Biochemist: The target is a flavin reductase like domain-containing protein from Spirochaetales.

Target sequence: MENTFQKEDLTEAYKLITPPALIATKGGMEKLYNITPVSWIMPMDYEPVTKVIFSCDPAHQCDANIKRSKEFAVCIPLDADDPVIEKCGSVSSADIDKFARFGITGKRADKTDLMIPVELVSSWIECRLVRIISEGSVDLFIGEAVAAFKK

Starting minibinder: QSALAAALLQLPDGDLAIAQFALAQVALFRRRGGGDDDDDDDADDFDLDEIDELLRALVESGQLDEKQAEIFRDNFVKQFQYMRRRQRRRNQ

Predicted structure:
Amino acid sequence: MENTFQKEDLTEAYKLITPPALIATKGGMEKLYNITPVSWIMPMDYEPVTKVIFSCDPAHQCDANIKRSKEFAVCIPLDADDPVIEKCGSVSSADIDKFARFGITGKRADKTDLMIPVELVSSWIECRLVRIISEGSVDLFIGEAVAAFKK
Amino acid sequence: QSALAAALLQLPDGDLAIAQFALAQVALFRRRGGGDDDDDDDADDFDLDEIDELLRALVESGQLDEKQAEIFRDNFVKQFQYMRRRQRRRNQ
């Protein structure tokens, strides 16, 4: 798609982060890609590159996916109230391709093995996992940016 | 106190302060937003002075710089506004 995304400086990418976000992850099977909405997310650092922290339910597939692949993308929805966000959150199965299930157009990410829902988002930040902090029923994921794009 | 404290002790000093603020924020939202059935008072229970006091302490101790504190505060406001908007939409 021609319209549309420019590379963002990794020290400026923190400005893109706002709740809610769609977390793109790689599933356990070849070419299986997932999107999980999260309500709590914040910029954690701005230099030498943006770091992000967010919470994810340990029972959801994004948790298992990130622990395995060590990467994820923070995708910022164009419309925080888009019904597709709730649809993506209503399904958490290791076998479901949410792009196919909900008719979401995907584009391969730049630096990570992830699929970006490019028609739903205004920006995305591709991250390597730095650390997980586990507290009871909550995992906090810390990532550092390796690529970022905005409209 | 237990697993959380151990995880926090393993963080670099800068990341430790940020993780502490993040966890305090999550706990605060759960406690105040967790009064789900009596929702009309939730917005008035949020005291930005508590967040500002915490952020000021972290800056004074050298654990955050002032730009980080501003970023964290702005994000806290966005989180609060998002939660309020979701609650109002659900009540319609």

Structural biologist: Every structure here is predicted, and each outcome comes from comparing computed interfaces rather than from measurement.

Biochemist: The binder's Q25 rests against target W40, while its loop residue L64 has no steady contact. Q25->M with L64->I: keep or toss, binding-wise?

Structural biologist: Keep; predicted binding improves, and this becomes the parent. M25 stays against W40, I64 remains uninvolved, and binder Q68 gains a hydrogen bond to the target's M44 backbone. Methionine may suit the aromatic ring better, though neither replacement is tested alone.

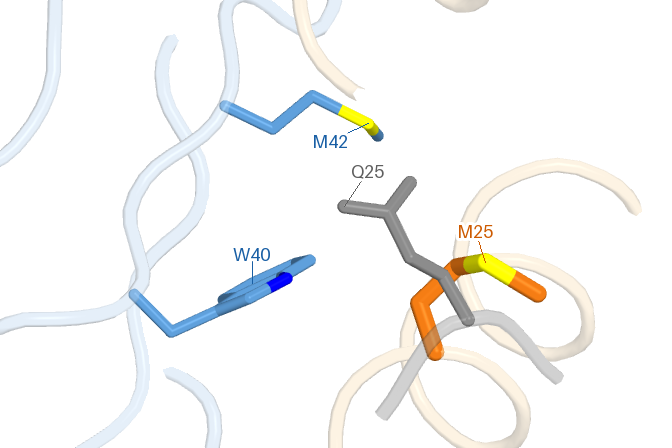
Q25->M near target W40 and M42, with the old side chain gray, the new one orange and target residues blue. Only one of the repeated predictions is pictured each time, with dashes for its possible hydrogen bonds; the text goes by what most predictions agree on, which may be fewer bonds.

Biochemist: A19 grazes target I133 and L140, and R89 forms a salt bridge with target D81. Would ordering A19->N with R89->Y give me a better binder?

Structural biologist: No, a much worse one, as modelled. N19 meets I133, but Y89 loses D81. Burying a polar amide and breaking a charge pair could both hurt.

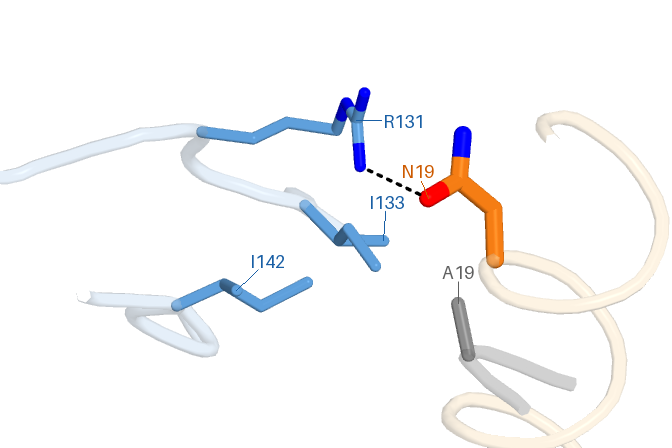
A19->N near target R131, I133 and I142.

Biochemist: In helix 4, I71 touches target Y14, P43 and Y46, while R86 skims target S39. Will the target be bound less tightly after I71->T and R86->F?

Structural biologist: Yes, far less tightly, the predictions say. T71 loses Y46, and F86 only brushes target E86. The smaller threonine may underfill its aromatic surroundings.

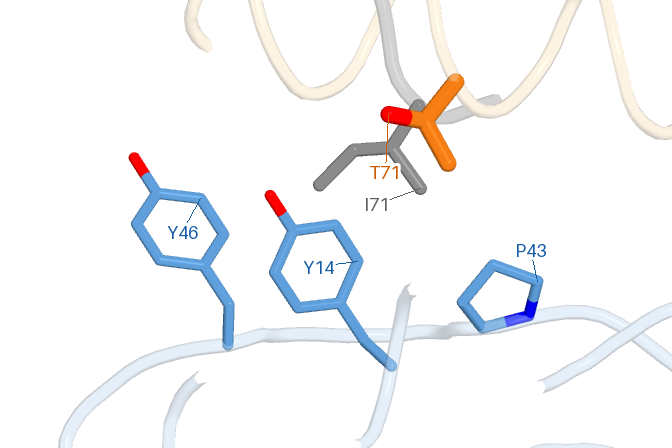
I71->T near target Y14, P43 and Y46.

Biochemist: I18, in helix 2, leans on target M44, and I71 has those same three partners. I18->W with I71->V: keep or toss?

Structural biologist: Toss; predicted binding worsens greatly. W18 adds target P43 and a hydrogen bond to M44's backbone, but binder Q68 loses its own bond there. V71, like threonine, misses Y46. Crowding at 18 or shrinkage at 71 could be responsible.

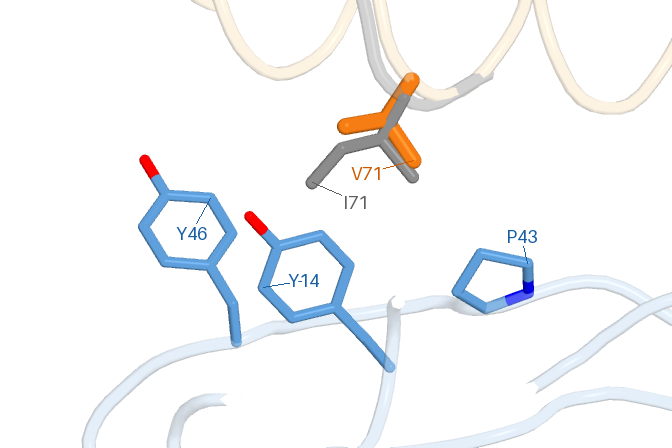
I71->V near target Y14, P43 and Y46.

Biochemist: F72 contacts target M42 and M44, and Y82 covers target P19, P20 and S39. Would F72->Q with Y82->W be a better order?

Structural biologist: No, it is predicted to bind worse. W82 adds target A80 and a hydrogen bond to S39. Q72 bonds to the target's P43 backbone but gives up both methionines, and that lost nonpolar packing may outweigh the gains.

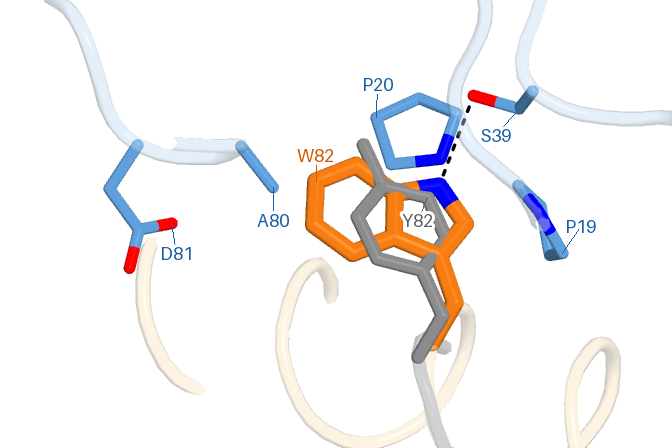
Y82->W near target P19, P20, S39, A80 and D81.

Biochemist: D15 touches target M44 and pairs with K51, close to the like-charged D45. Binder D65 hydrogen-bonds to target Y46. Is binding looser after D15->Y and D65->W?

Structural biologist: Yes, much looser in the model. Y15 lies against M44 and target I142 without the salt bridge, and W65 abandons Y46. Aromatic bulk seems a poor substitute for these polar interactions.

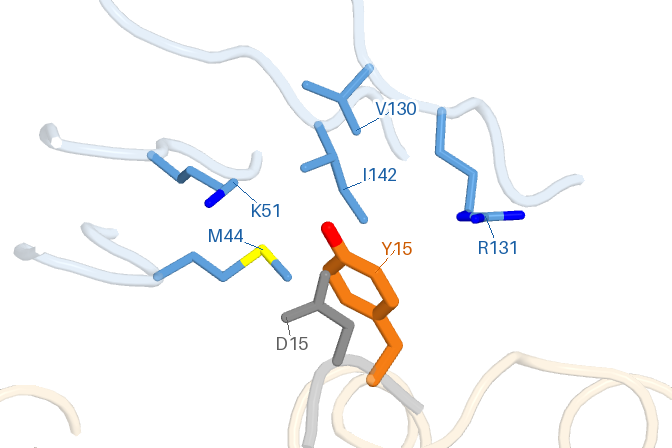
D15->Y near target M44, K51, V130, R131 and I142.

Biochemist: Loop residue L11 touches target R131, and F29 meets target W40. L11->F with F29->W: keep or toss?

Structural biologist: Either; predicted binding is about the same, so the parent stays. F11 has no steady partner, while W29 retains W40, suggesting that either ring can serve at 29.

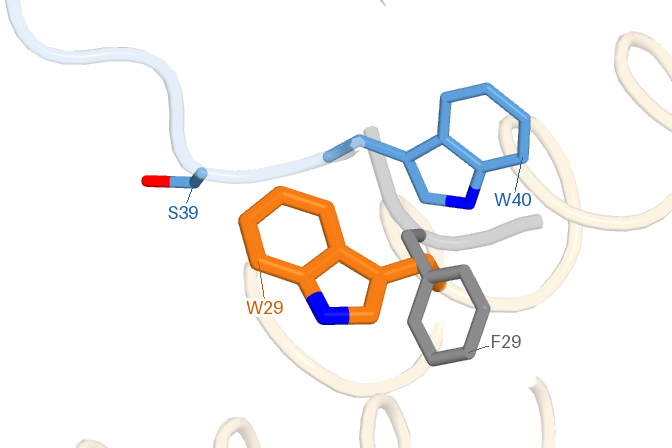
F29->W near target S39 and W40.

Biochemist: I18 sits against target M44, and D65 both touches and hydrogen-bonds to target Y46. Would ordering I18->V with D65->E get me a better binder?

Structural biologist: No, a worse one, by prediction. V18 keeps M44 and E65 keeps the hydrogen bond, but both E65 and binder Q68 lack packing against Y46. Side-chain length may matter even when the chemistry is conserved.

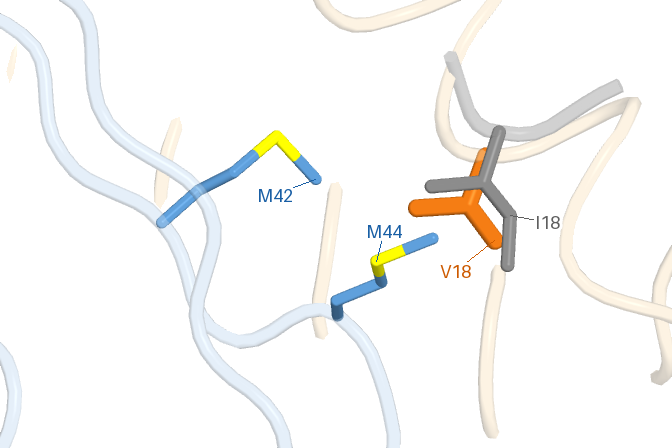
I18->V near target M42 and M44.

Biochemist: Q1 grazes target E135, and D15 has its contacts with target M44 and K51. Will binding be less tight after Q1->N and D15->N?

Structural biologist: Yes, less tight, as computed. N1 makes no steady contact, and N15 keeps M44 but loses the salt bridge. Since asparagine resembles aspartate in shape, the missing charge is a plausible cause.

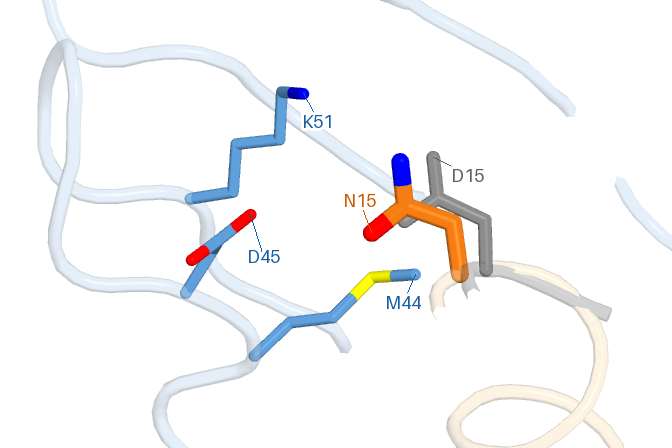
D15->N near target M44, D45 and K51.

Biochemist: R30 hydrogen-bonds to target S137 and touches V138. K67 lies along target Y14 and Y46, hydrogen-bonding to Y14. R30->E with K67->Y: keep or toss?

Structural biologist: Toss; modelled binding falls sharply. Y67 preserves the lysine's contacts, but E30 loses its partners, and binder D65 and I71 stop packing against Y46. The charge reversal or the bulkier ring could be responsible.

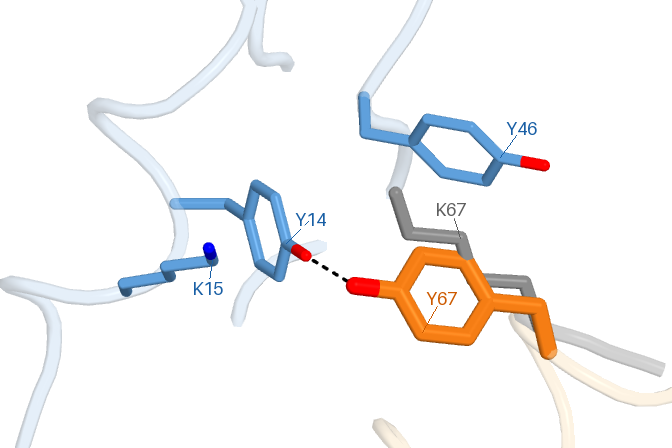
K67->Y near target Y14, K15 and Y46.

Biochemist: In helix 2, A22 touches target W40 and L23 touches target L140. Would A22->Y with L23->P make a better binder?

Structural biologist: No, a worse one is expected. Y22 reaches target W40, M42, I53 and L140, but P23 loses L140. Proline lacks the backbone hydrogen a helix needs, so it may mask any benefit from filling space at 22.

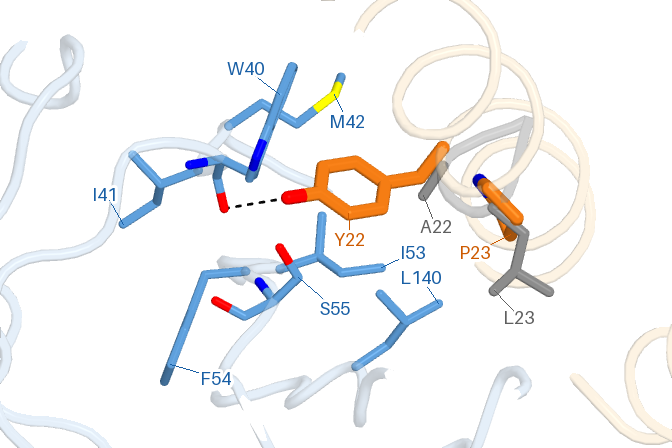
A22->Y and L23->P near target W40, M42, I53 and L140.

Biochemist: A22 and V26 both rest against target W40. Will the target be held less tightly after A22->L and V26->M?

Structural biologist: No, more tightly in the predictions, and this is the new parent. L22 spans target W40, M42, I53 and F54, while M26 adds target S55. Binder M25 leaves W40, but L16 gains target I133. The longer nonpolar side chains probably fill room left against the target's strands, though they share the credit.

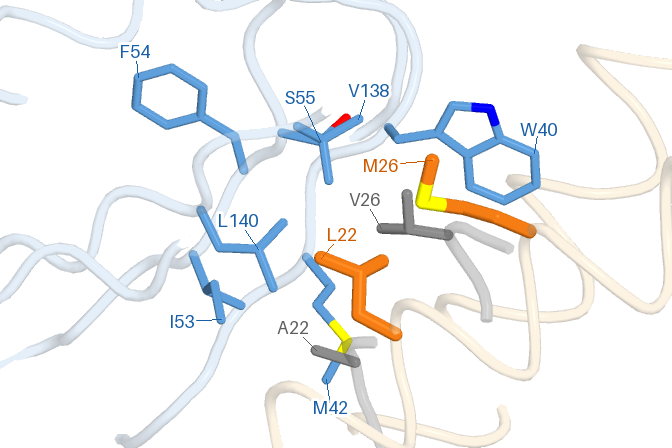
A22->L and V26->M near target W40, M42, I53, F54 and S55.

Biochemist: D15 now pairs with target K51 and R131 and touches M44 and I142. Binder F21 meets target M42. D15->N with F21->Y: keep or toss?

Structural biologist: Toss; predicted binding worsens greatly. Y21 retains M42, but N15 loses both salt bridges, and binder D13 loses its own to R131. Again, the charge at 15 looks important.

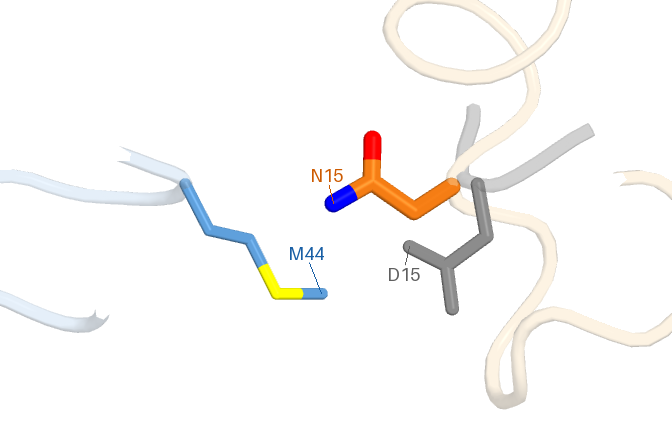
D15->N near target M44, with the old binder laid onto the new pose.

Biochemist: L16 contacts target I133, and Y82 covers target P19, P20 and S39. Would ordering L16->P with Y82->F improve on the parent?

Structural biologist: No, it is computed to be far worse. F82 keeps all three partners, whereas P16 and binder A19 both lose I133. Proline may distort helix 2, although the missing hydroxyl at 82 could also matter.

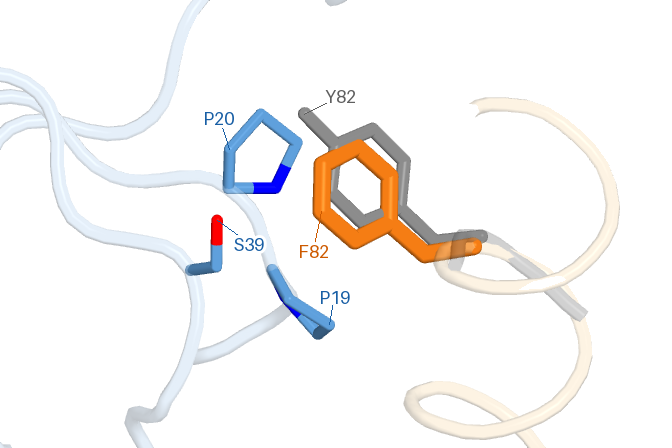
Y82->F near target P19, P20 and S39.

Biochemist: D15 bridges target K51 and R131, with L16 next door against target I133. Is binding less tight after D15->N and L16->P together?

Structural biologist: Yes, far less tight, as modelled. N15 only skims target M44, and P16 has no steady contact. This stretch of helix probably loses both its charged and its nonpolar anchor.

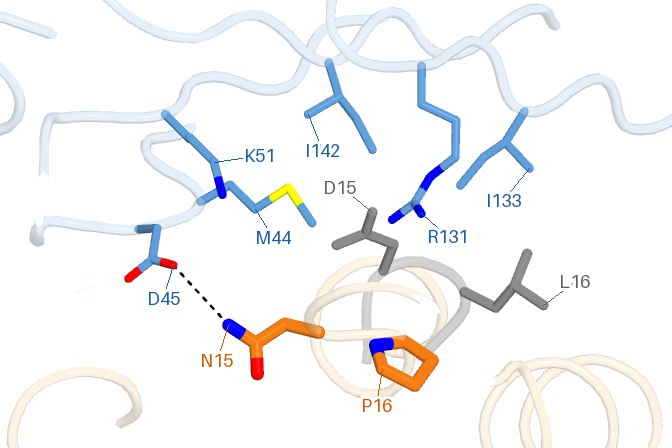
D15->N and L16->P near target M44, K51, R131 and I133.

Biochemist: L11 has no steady contact in this parent, and L16 touches target I133. L11->Q with L16->P: keep or toss?

Structural biologist: Toss; predicted binding worsens. Q11 stays unengaged, P16 just brushes I133, and binder D15 loses target R131. Every design with P16 also pulls A19 off I133, which points to a disturbed helix.

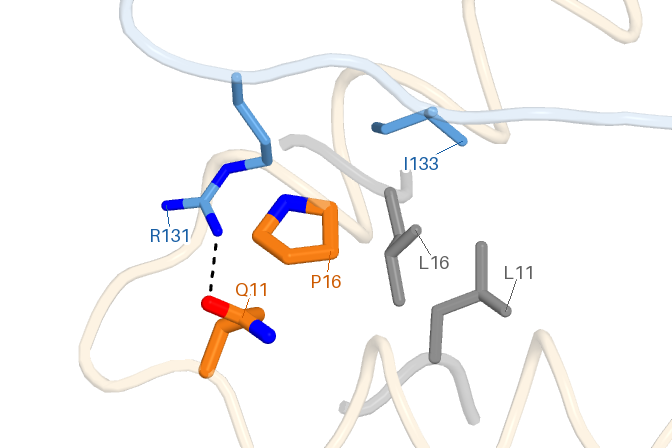
L16->P and L11->Q near target R131 and I133.

Biochemist: Q20 grazes target E135. N75 touches target M42 and P43 and hydrogen-bonds to I41's backbone. Would ordering Q20->R with N75->F give me a better binder?

Structural biologist: No, a roughly equivalent one, by prediction, so the parent stays. R20 pairs with E135, and F75 trades its hydrogen bond for broader packing that includes target I17, T18 and P19. Binder K67 loses target Y14, so gains and losses may cancel.

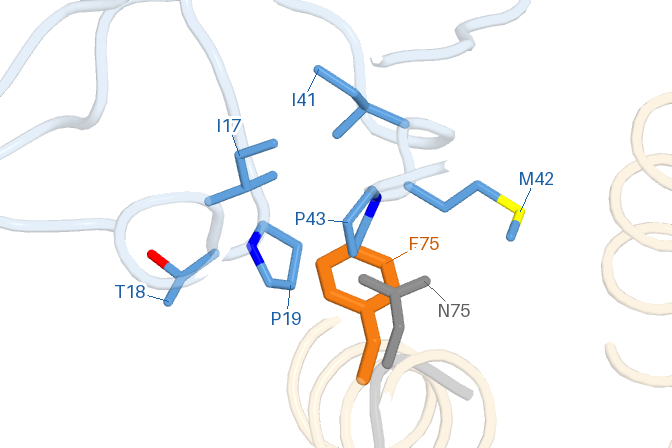
N75->F near target I17, T18, P19, I41, M42 and P43.

Biochemist: L23 lies against target E135 and L140, and Y82 against target P19, P20 and S39. Will binding be less tight after L23->R and Y82->F?

Structural biologist: Yes, much less tight in the model. F82 again keeps its partners, but R23 finds none, and binder M26 loses target S55. Arginine probably suits the nonpolar L140 poorly, though F82 is never tested alone.

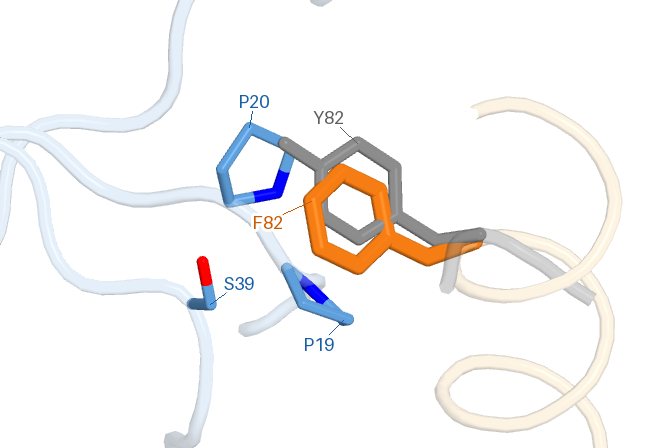
Y82->F near target P19, P20 and S39.

Biochemist: Which design comes out best, and what does this target want?

Structural biologist: The one carrying Q25->M, L64->I, A22->L and V26->M, which is predicted to bind far better than the start.

Final sequence: QSALAAALLQLPDGDLAIAQFLLAMMALFRRRGGGDDDDDDDADDFDLDEIDELLRALVESGQIDEKQAEIFRDNFVKQFQYMRRRQRRRNQ

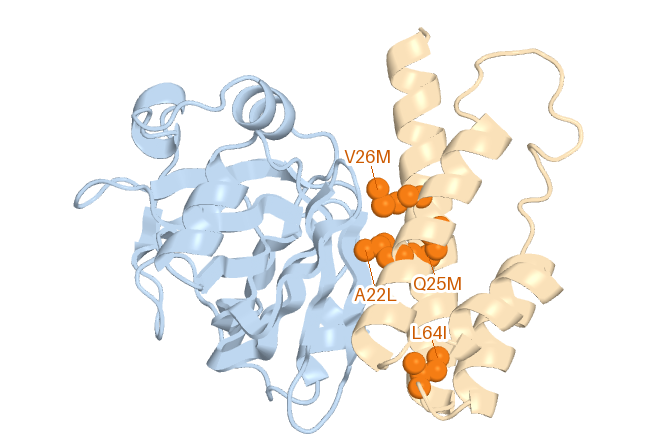
The final complex, target pale blue and binder pale orange, with side chains that differ from the start as orange spheres.

Structural biologist: The predictions favor nonpolar side chains along the binder's helix 2: L22 and M26 over target W40 and the neighboring strands, L16 and A19 against I133, L23 against L140, and an aromatic ring at 29. They also favor a negative charge at 15, facing target K51 and R131.

In and just before helix 4, they favor keeping D65, K67, Q68 and I71 around target Y14 and Y46, F72 against the two methionines, Y82 over the prolines, and R89 paired with D81. Because replacements come in pairs, these individual preferences are inferences. They argue against proline in helix 2, neutralizing D15, shrinking I71, and putting polar side chains at 19, 23 or 72.